An antibody Fv against a YslB family protein from Exiguobacterium

A glutamate on one of the target's helices sat in the midst of this site, within reach of two different heavy-chain loops. Beside it lay an aspartate, an alanine and a phenylalanine. A neighbouring loop offered a proline and a methionine, and the end of another helix presented an arginine to the light chain.

The target sequence: MSQPTFAIELLRDYVLTDLLGDDYAQVIYWSGKRVARKFPIMTNDELSAFFIEAGWGQLTLLKEKGNKFLFELVPPPSTQEKATGYHQLEAGFLAEQIAGRFQCVAEATPM

The starting Fv: VH: EVQLQQSGAELVRPGASVKLSCTASGFTRTLPIVHWVKQRPEQGLEWIGRINTYDGDTRYAPKFQDKATITADTSSNTAYLQLSSLTSEDTAVYYCTRPEISPETYKLYWGQGTTLTVSS VL: DIQMTQTTSSLSASLGDRVTISCRASQDVKNQLNWYQQKPDGTVKLLIYYTSRLSSGVPSRFSGSGSGTDYSLTISNLEQEDIATYFCQQAFSTPWTFGGGTKVEIK

The predicted pose of the binder on its target:
């Protein structure tokens, strides 16, 4: 079954951007954290599987050193050319899952 | 309704191999991770490993690396645990488990267990 | 591997009692600690995840607490259906590891 790509585009690209305006990246990042609190994830395997199920793309942990994590996200083709701020939803979600895992405050920076 | 249905009890001879199955039904949001757990009465619960059924990636506890092989058939929503070179130490109940994405709560489903008896 | 220890292998209590089951990890598991109930017929279910969060459908008489290496499960008002073996399990790192279990019986 293919994902409803146009429905996602309408919501993320047109409705949310119009509603949030210049605050889009910041607000959607915090929204990502709130969503993460609603969907507890226990392992890195489950986290990657959630990204696929959510239509956010392939998430791979590249490096873990100390208190820093480097992830690679390969987004679906429909979002590959979006500006870095577009993926702040995914960044906020990931940051909050890591924060919960280690009982700390965590922040993520898409590059 | 969500179910993990495991294959029936097995009685096998030492040195043989066996393949146990775990079939998922009723899942509404795919989280394609299946774990296998071994239980012996005096040894408690031991994690054997897991498979990511999306890409077939597996990971094993070190003590099961040369004993167990985990596979999956996505067309039938079935995961398998193959145990080789069976000995009396493999006599146990084997469980499969699978998480499901659920708002506000974590859900981890367990199969009913499969009893394996290795006897001469 | 992270070792999980439940020093009490069995306990007997009366209906209505408060029962506390302890679990100790060999290293900090960052609250990634689950509790499972195994009934005498072998069925297993998740009771508590992330130390203190109740899984769906679990009665409120069950509660979990702890941090670092020390965790506990409490049954505030023991009922007949609570006759089972209770296992702790860390989900902090692979391989997942379980405590040896604590069997709860009614006097």
């Amino acid at each position: 079954m293919s994902q409803p790509t146009f429905a996602i585009e309408l919501l993320r690209d047109y409705v949310l951007t119009d509603l949030l305006g210049d605050d889009y990246a910041q607000v959607i990042y915090w929204s990502g954290k709130r969503v993460a609190r609603k969907f507890p994830i226990m392992t890195n395997d489950e986290l990657s599987a959630f990204f696929i199920e959510a239509g956010w793309g392939q998430l791979t942990l590249l490096k873990e050193k100390g208190n820093k994590f480097l992830f690679e996200l390969v987004p679906p083709p429909s979002t590959q050319e979006k500006a870095t701020g577009y993926h702040q939803l995914e960044a906020g979600f990931l940051a909050e899952q890591i924060a919960g895992r280690f009982q700390c405050v965590a922040e993520a920076t898409p590059m | 309704e969500v179910q993990l249905q495991q294959s029936g009890a097995e009685l096998v001879r030492p040195g043989a191999s066996v393949k146990l199955s775990c079939t998922a039904s009723g899942f509404t949001r795919t989280l394609p991770i299946v774990h296998w757990v071994k239980q012996r009465p005096e040894q408690g619960l031991e994690w054997i490993g897991r498979i990511n059924t999306y890409d077939g990636d597996t990971r094993y506890a070190p003590k099961f690396q040369d004993k167990a092989t985990i596979t999956a058939d996505t067309s039938s929503n079935t995961a398998y645990l193959q145990l080789s070179s069976l000995t009396s130490e493999d006599t146990a109940v084997y469980y499969c488990t699978r998480p499901e994405i659920s708002p506000e709560t974590y859900k981890l489903y367990w199969g009913q267990g499969t009893t394996l008896t290795v006897s001469s | 591997d992270i070792q999980m220890t439940q020093t009490t292998s069995s306990l007997s209590a009366s209906l209505g009692d408060r029962v506390t089951i302890s679990c100790r990890a060999s290293q900090d598991v960052k609250n990634q600690l689950n509790w499972y109930q195994q009934k005498p017929d072998g069925t297993v279910k998740l009771l508590i995840y992330y130390t203190s969060r109740l899984s769906s459908g679990v009665p409120s008489r069950f509660s979990g607490s702890g941090s670092g290496t020390d965790y506990s499960l409490t049954i505030s008002n023991l009922e007949q259906e609570d006759i089972a073996t209770y296992f702790c399990q860390q989900a902090f790192s692979t391989p997942w590891t379980f405590g040896g279990g604590t069997k709860v019986e009614i006097k």

All structures and binding outcomes described here were computed rather than measured. Numbering runs sequentially along each chain and follows no antibody scheme.

At the start, that glutamate, Glu46, was hydrogen bonded by heavy-chain Tyr106 and flanked by heavy-chain Leu31 and Pro99. Heavy-chain Arg50 paired with the target's Asp45, while the light chain covered target residues 40 to 43 and 101 to 103. Each design was made from, and compared with, the best so far, called the template.

1. Heavy-chain N52M moved predicted binding upward. Asn52, in CDR-H2, had made no steady contact, whereas the methionine lay across the target's Asp45, Ser48 and Ala49. A longer, flexible, nonpolar side chain probably covered helix surface that the asparagine had left open. This design became the template.

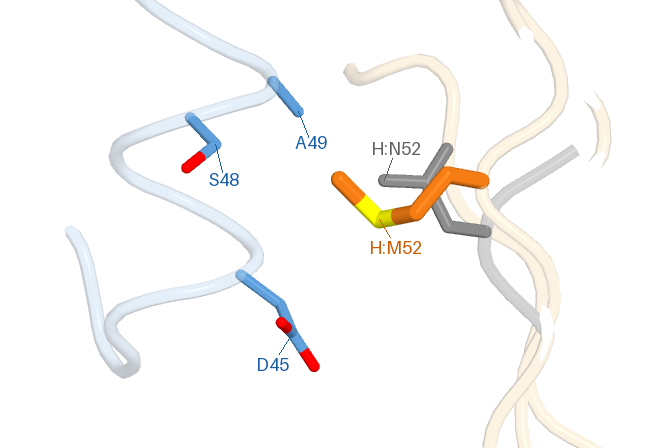
Heavy-chain N52M beside Asp45, Ser48 and Ala49, with the old side chain gray, the new one orange and target residues blue, as in all close-ups. Dashes in these pictures mark polar contacts in a single prediction; the discussion ignores those that don't recur across predictions.

2. With heavy-chain R59M and light-chain Y49N + F92T, the modelled association was about as strong as the template's. Arg59 had only grazed the target's Asp45, and methionine made no lasting contact. The light chain gave up aromatic packing, from position 49 on the target's Pro40 and Met42 and from position 92 on Phe102. Those contacts appeared dispensable here, and the template was kept.

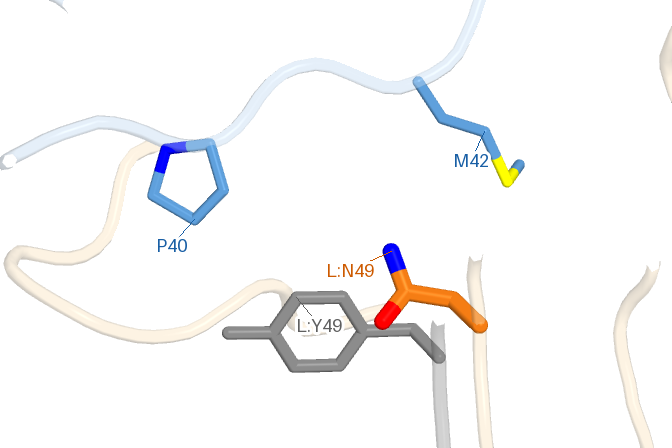
Light-chain Y49N with the target's Pro40 and Met42.

3. Heavy-chain Y54D was a weaker predicted binder than the template. The aspartate still touched the target's Ile52, but heavy-chain Met52 lost its contact with Asp45, and heavy-chain Glu104 its packing on Lys38. A small carboxylate was probably a poor replacement for a ring over isoleucine, especially on an already acidic helix.

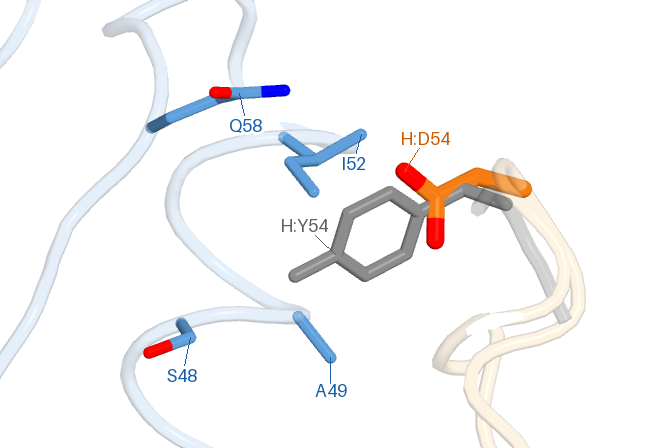
Heavy-chain Y54D with the target's Ser48, Ala49, Ile52 and Gln58.

4. With heavy-chain P99T + E104D and light-chain Q32T + Y50D, binding was expected to increase. In CDR-H3, Thr99 hydrogen bonded to the target's Glu46 where proline had only packed, and Asp104 kept the backbone hydrogen bond to Lys38 while adding a salt bridge. Light-chain Thr32 stayed on the target's Arg101. Light-chain Asp50 traded the tyrosine's contacts with Ile41, Met42 and Arg101 for a backbone hydrogen bond to Gln103. Better polar pairing plausibly helped, though no mutation was isolated. All four entered the template.

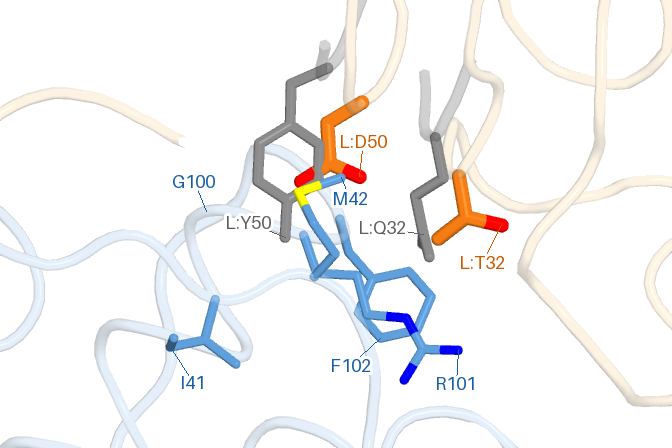
Light-chain Y50D + Q32T with the target's Ile41, Met42, Gly100, Arg101 and Phe102.

5. Introducing heavy-chain P32K left predicted binding steady. The CDR-H1 proline had rested on the target's Ala49, and the lysine found no stable partner. Heavy-chain Leu31 slipped off Glu46 and Phe50 and heavy-chain Thr99 lost its hydrogen bond, while light-chain Asn34 gained contact with Met42. These shifts had little net effect, and the template stood.

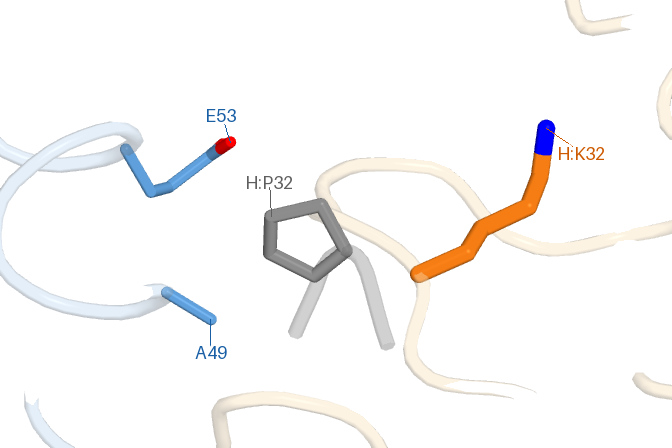
Heavy-chain P32K with the target's Ala49 and Glu53.

6. Heavy-chain R29N + L31H + P103Q + D104Q sent predicted binding sharply downward. Leu31 had sat against the target's Glu46, Ala49 and Phe50; histidine instead lay by Ile52 and hydrogen bonded to Glu53, which Asn29 touched as the arginine had. In CDR-H3, Gln103 kept Phe39 but left Lys38, and Gln104 lost the salt bridge. New hydrogen bonds apparently could not repay the lost packing and charge pairing.

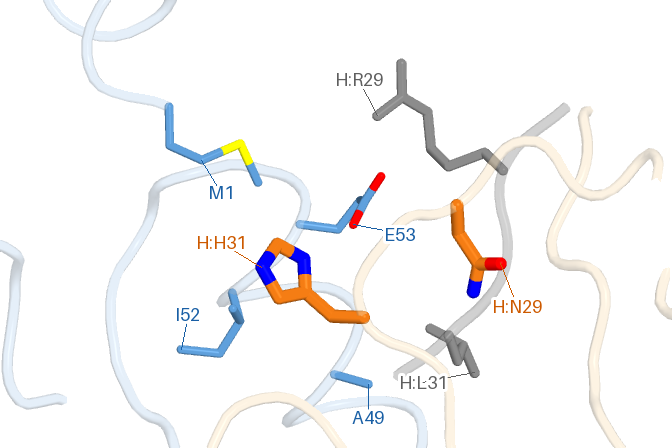
Heavy-chain L31H + R29N, the old binder laid onto the new pose, with the target's Met1, Ala49, Ile52 and Glu53.

7. In the design with heavy-chain L31D + Y54W + Y106F and light-chain T32V, predicted binding was far weaker. The complex could not be placed reliably, so only the old contacts offered clues. Aspartate put a negative charge where leucine had met the target's Glu46 and Phe50, and phenylalanine lacked the hydroxyl that had bonded to Glu46. The mutations facing Ile52 and Arg101 may also have contributed.

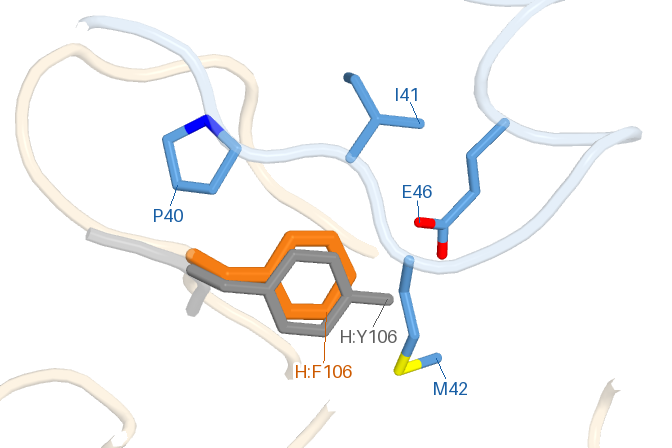
Heavy-chain Y106F with the target's Pro40, Ile41, Met42 and Glu46.

8. Heavy-chain R59P + P103I with light-chain N31A made a much weaker binder by prediction. Ile103 met the target's Lys38 and Phe39 as proline had, Pro59 made no steady contact, and light-chain Ala31 nearly let go of Gln103. Heavy-chain Leu31 shifted from Glu46 and Phe50 toward Ile52. Adding one proline and removing another may have reshaped the loops, since the direct changes hardly explained so large a drop.

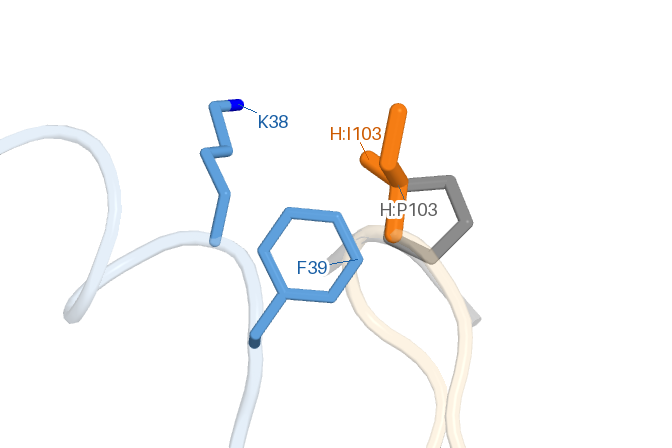
Heavy-chain P103I with the target's Lys38 and Phe39.

9. Once heavy-chain P32M + Y106D and light-chain D50S were made, binding was expected to fall steeply. Heavy-chain Met32 reached the target's Ala49 and Glu53, and light-chain Ser50 kept the backbone bond to Gln103. Asp106, however, lost all of the tyrosine's hold on Pro40, Met42 and Glu46. A short acid near Glu46 was the likeliest culprit, though it was not tested alone.

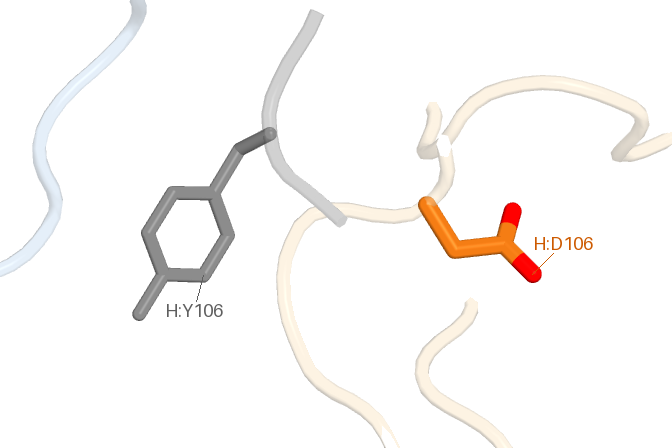
Heavy-chain Y106D, the old binder laid onto the new pose, with no target residue close enough to be drawn.

10. Introducing heavy-chain T30S + I33V + Y106D gave looser predicted binding. Position 30 remained marginal. Valine kept the target's Glu46 but lost the isoleucine's contacts with Asp45 and Ala49, and Asp106 only brushed Pro40 and Met42. Heavy-chain His35 picked up a hydrogen bond to Glu46, perhaps softening the loss, but aspartate at 106 again accompanied a decline.

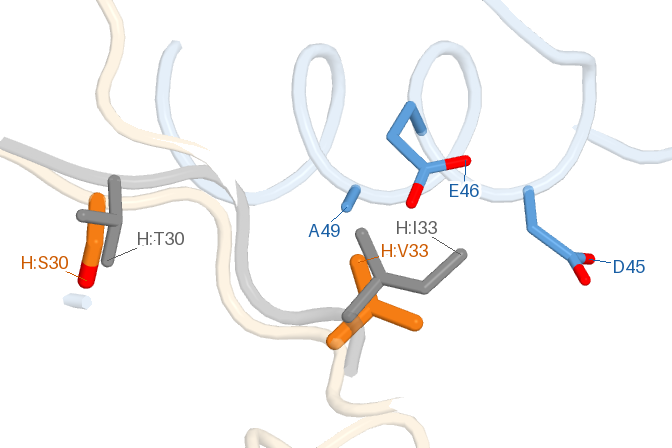
Heavy-chain I33V + T30S with the target's Asp45, Glu46 and Ala49.

11. Heavy-chain T30N with light-chain N31H + T32Y moved predicted binding in neither direction. Heavy-chain Asn30 remained at the fringe of the target's Glu53. In CDR-L1, His31 added a hydrogen bond to Gln103, and Tyr32 reached Met42 and hydrogen bonded to Arg101, which threonine had simply leaned on. The richer contacts brought no evident gain, and the template was retained.

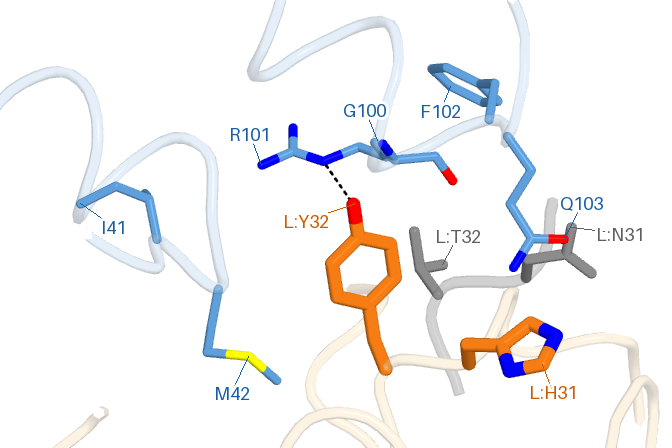
Light-chain T32Y + N31H with the target's Ile41, Met42, Gly100, Arg101, Phe102 and Gln103.

12. In the heavy-chain I33K design, the computed association was far weaker than the template's, and no dependable pose emerged. Ile33 had fitted against the target's Asp45, Glu46 and Ala49. Lysine might seem a natural partner for those acids, but this single mutation suggested that the spot needed compact nonpolar packing more than a countercharge.

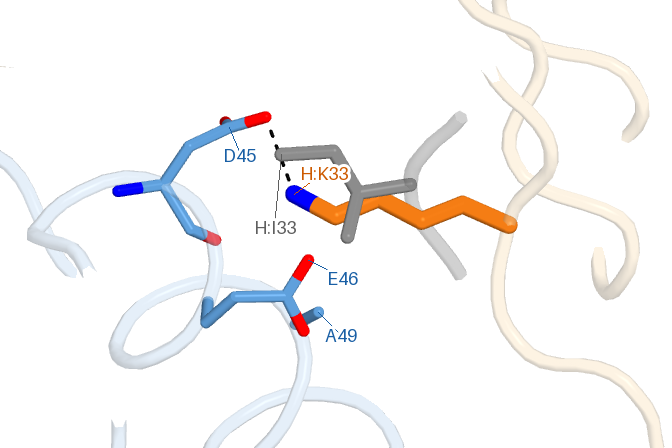
Heavy-chain I33K with the target's Asp45, Glu46 and Ala49.

13. Heavy-chain L31H + I33L + T99A + Y106L was also a far weaker predicted binder, with its placement uncertain. All four original residues had touched the target's Glu46, and neither alanine nor leucine could supply the hydrogen bonds from Thr99 and Tyr106. Remodelling the glutamate's surroundings at once was probably too much, although blame could not be apportioned.

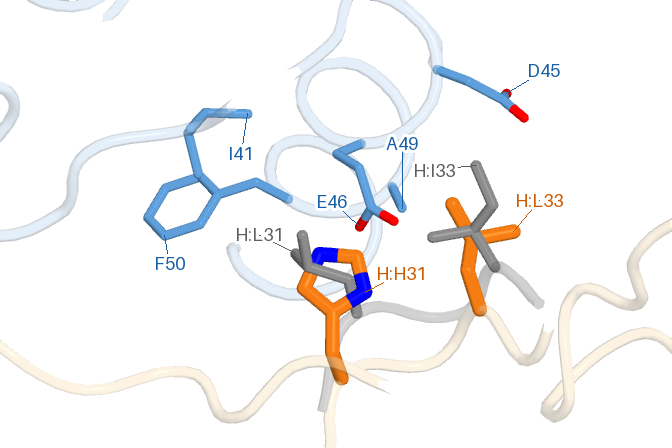
Heavy-chain L31H + I33L with the target's Ile41, Asp45, Glu46, Ala49 and Phe50.

14. With heavy-chain T30R + L31N + I33K and light-chain T32Q, binding was expected to decrease greatly. This time Lys33 did form salt bridges with the target's Asp45 and Glu46, plus a hydrogen bond to Thr43, but it left Ala49, and heavy-chain Asn31 held nothing steadily. Arg30 stayed peripheral, and light-chain Gln32 touched Arg101 and Phe102. Charge pairing seemingly could not replace the CDR-H1 packing.

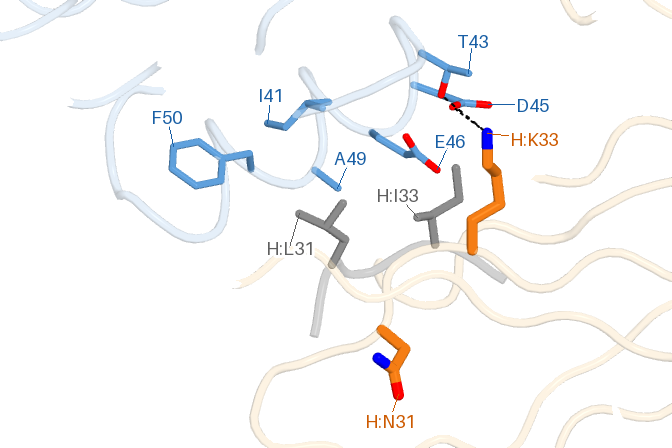
Heavy-chain I33K + L31N with the target's Ile41, Thr43, Asp45, Glu46, Ala49 and Phe50.

15. Introducing heavy-chain S102L and light-chain K30Y + F92Y held predicted binding level. Leu102, like the serine, only skimmed the target's Lys38 and Phe39. Both light-chain tyrosines lay against the target's Phe102, while light-chain Trp96 lost Thr43. These positions seemed to accept the larger residues without rewarding them, so the template stayed.

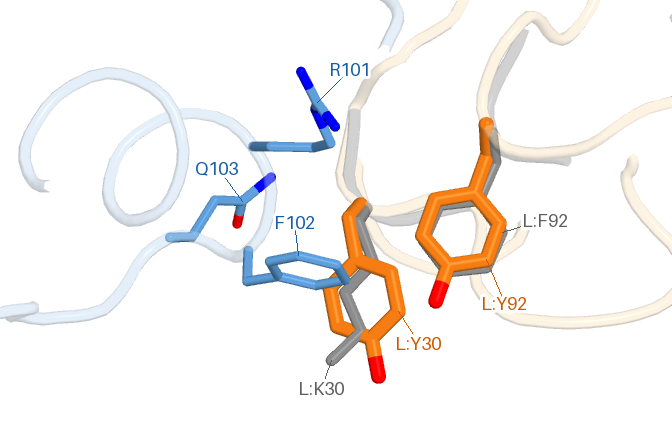
Light-chain K30Y + F92Y, the old binder laid onto the new pose, with the target's Arg101, Phe102 and Gln103.

16. Heavy-chain Y54W + S102P with light-chain Y49A + F92L drove predicted binding far downward and left no trustworthy pose. Tyr54 had covered the target's Ile52 and Tyr49 its Pro40, while the other two were marginal. Since both light-chain positions had tolerated change in design 2, suspicion fell on the bulky tryptophan, shared with design 7, or the new CDR-H3 proline.

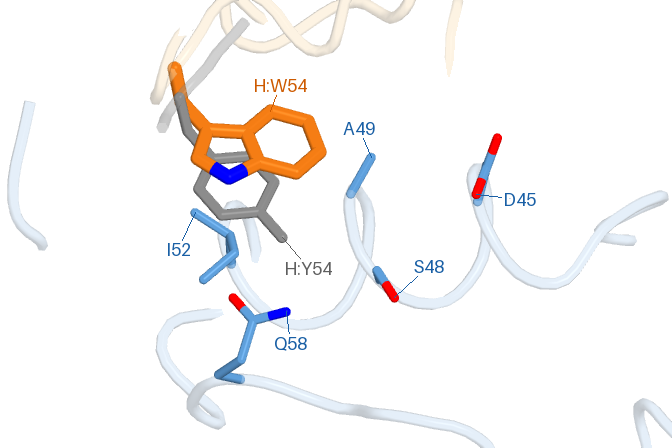
Heavy-chain Y54W with the target's Asp45, Ser48, Ala49, Ile52 and Gln58.

17. With heavy-chain P32K and light-chain D50N + A91L, the modelled association was stronger than the template's. Lys32 left the target's Ala49 and now formed a salt bridge with Glu53. Asn50 kept the backbone bond to Gln103, settled against Met42 and Arg101, and hydrogen bonded to the backbone of Gly100 and Arg101; an amide can donate to carbonyls at a helix end, as a carboxylate cannot. Leu91 packed on Thr43, which alanine had scarcely reached. P32K alone had been neutral, so the light-chain pair probably contributed. All three were carried forward.

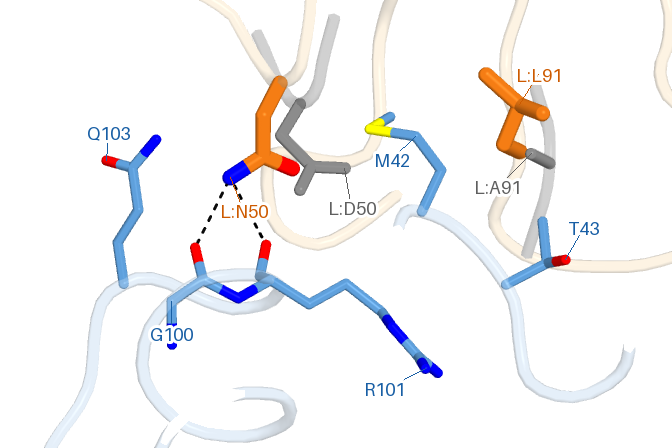
Light-chain D50N + A91L with the target's Met42, Thr43, Gly100, Arg101 and Gln103.

18. Heavy-chain K32T + Y106K with light-chain Y49F + T51I was predicted to bind about as well as the template. Thr32 gave up the salt bridge to the target's Glu53, but Lys106 stayed on Met42 and formed one with Glu46. Light-chain Phe49 kept Pro40 but not Met42, and Ile51 remained marginal. Heavy-chain Leu31 lost its packing, perhaps offset by the new charge pair. The template was unchanged.

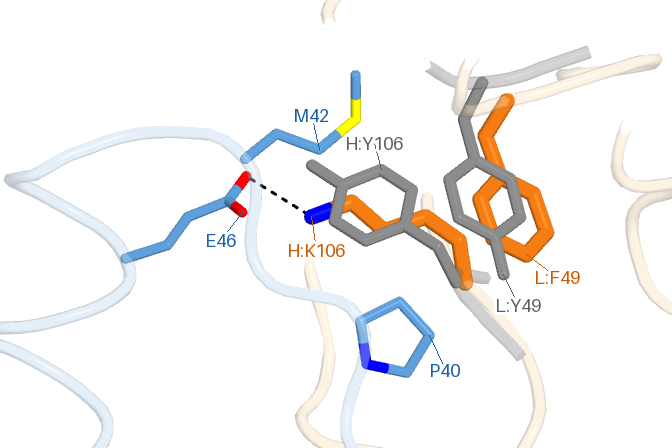
Heavy-chain Y106K and light-chain Y49F with the target's Pro40, Met42 and Glu46.

Design 17 was the best overall, with a confidently modelled interface and far better predicted binding than the start. It carried heavy-chain P32K + N52M + P99T + E104D and light-chain Q32T + Y50N + A91L.

Its sequence: VH: EVQLQQSGAELVRPGASVKLSCTASGFTRTLKIVHWVKQRPEQGLEWIGRIMTYDGDTRYAPKFQDKATITADTSSNTAYLQLSSLTSEDTAVYYCTRTEISPDTYKLYWGQGTTLTVSS VL: DIQMTQTTSSLSASLGDRVTISCRASQDVKNTLNWYQQKPDGTVKLLIYNTSRLSSGVPSRFSGSGSGTDYSLTISNLEQEDIATYFCQQLFSTPWTFGGGTKVEIK

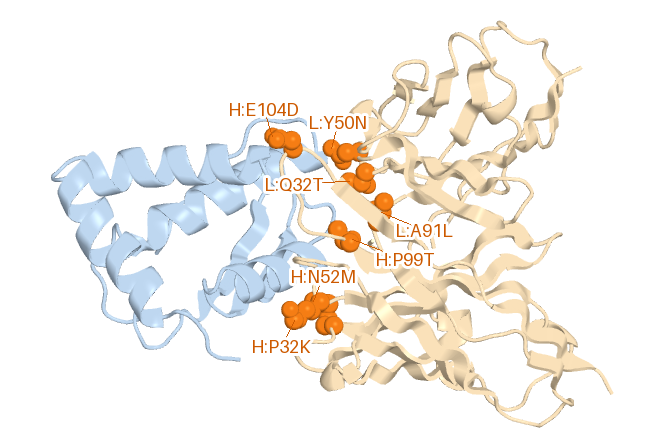
The final complex, target pale blue and binder pale orange, with side chains that differ from the start as orange spheres.

The predictions favored nonpolar cover for the target helix running from Asp45 to Glu53: heavy-chain Leu31 and Ile33 around Glu46 and Ala49, Met52 by Asp45, and Tyr54 on Ile52. Only the last three were tested singly. Glu46 appeared to want donors as well, supplied by heavy-chain Thr99 and Tyr106, with lysine at 106 tolerated in one combination. Heavy-chain Arg50, Lys32 and Asp104 paired with the target's Asp45, Glu53 and Lys38, and heavy-chain Ile101 and Pro103 covered Phe39. In the light chain, the best model had an amide at 50 for the backbone of Gly100 and Arg101, and leucine at 91 against Thr43. Added aromatics near Arg101 and Phe102 earned nothing.

The predictions argued most directly against lysine at heavy-chain 33 and aspartate at heavy-chain 54. On evidence from combined mutations, they also disfavored polar replacements for heavy-chain Leu31, aspartate at heavy-chain 106, tryptophan at heavy-chain 54, and adding or removing prolines at heavy-chain 59, 102 and 103.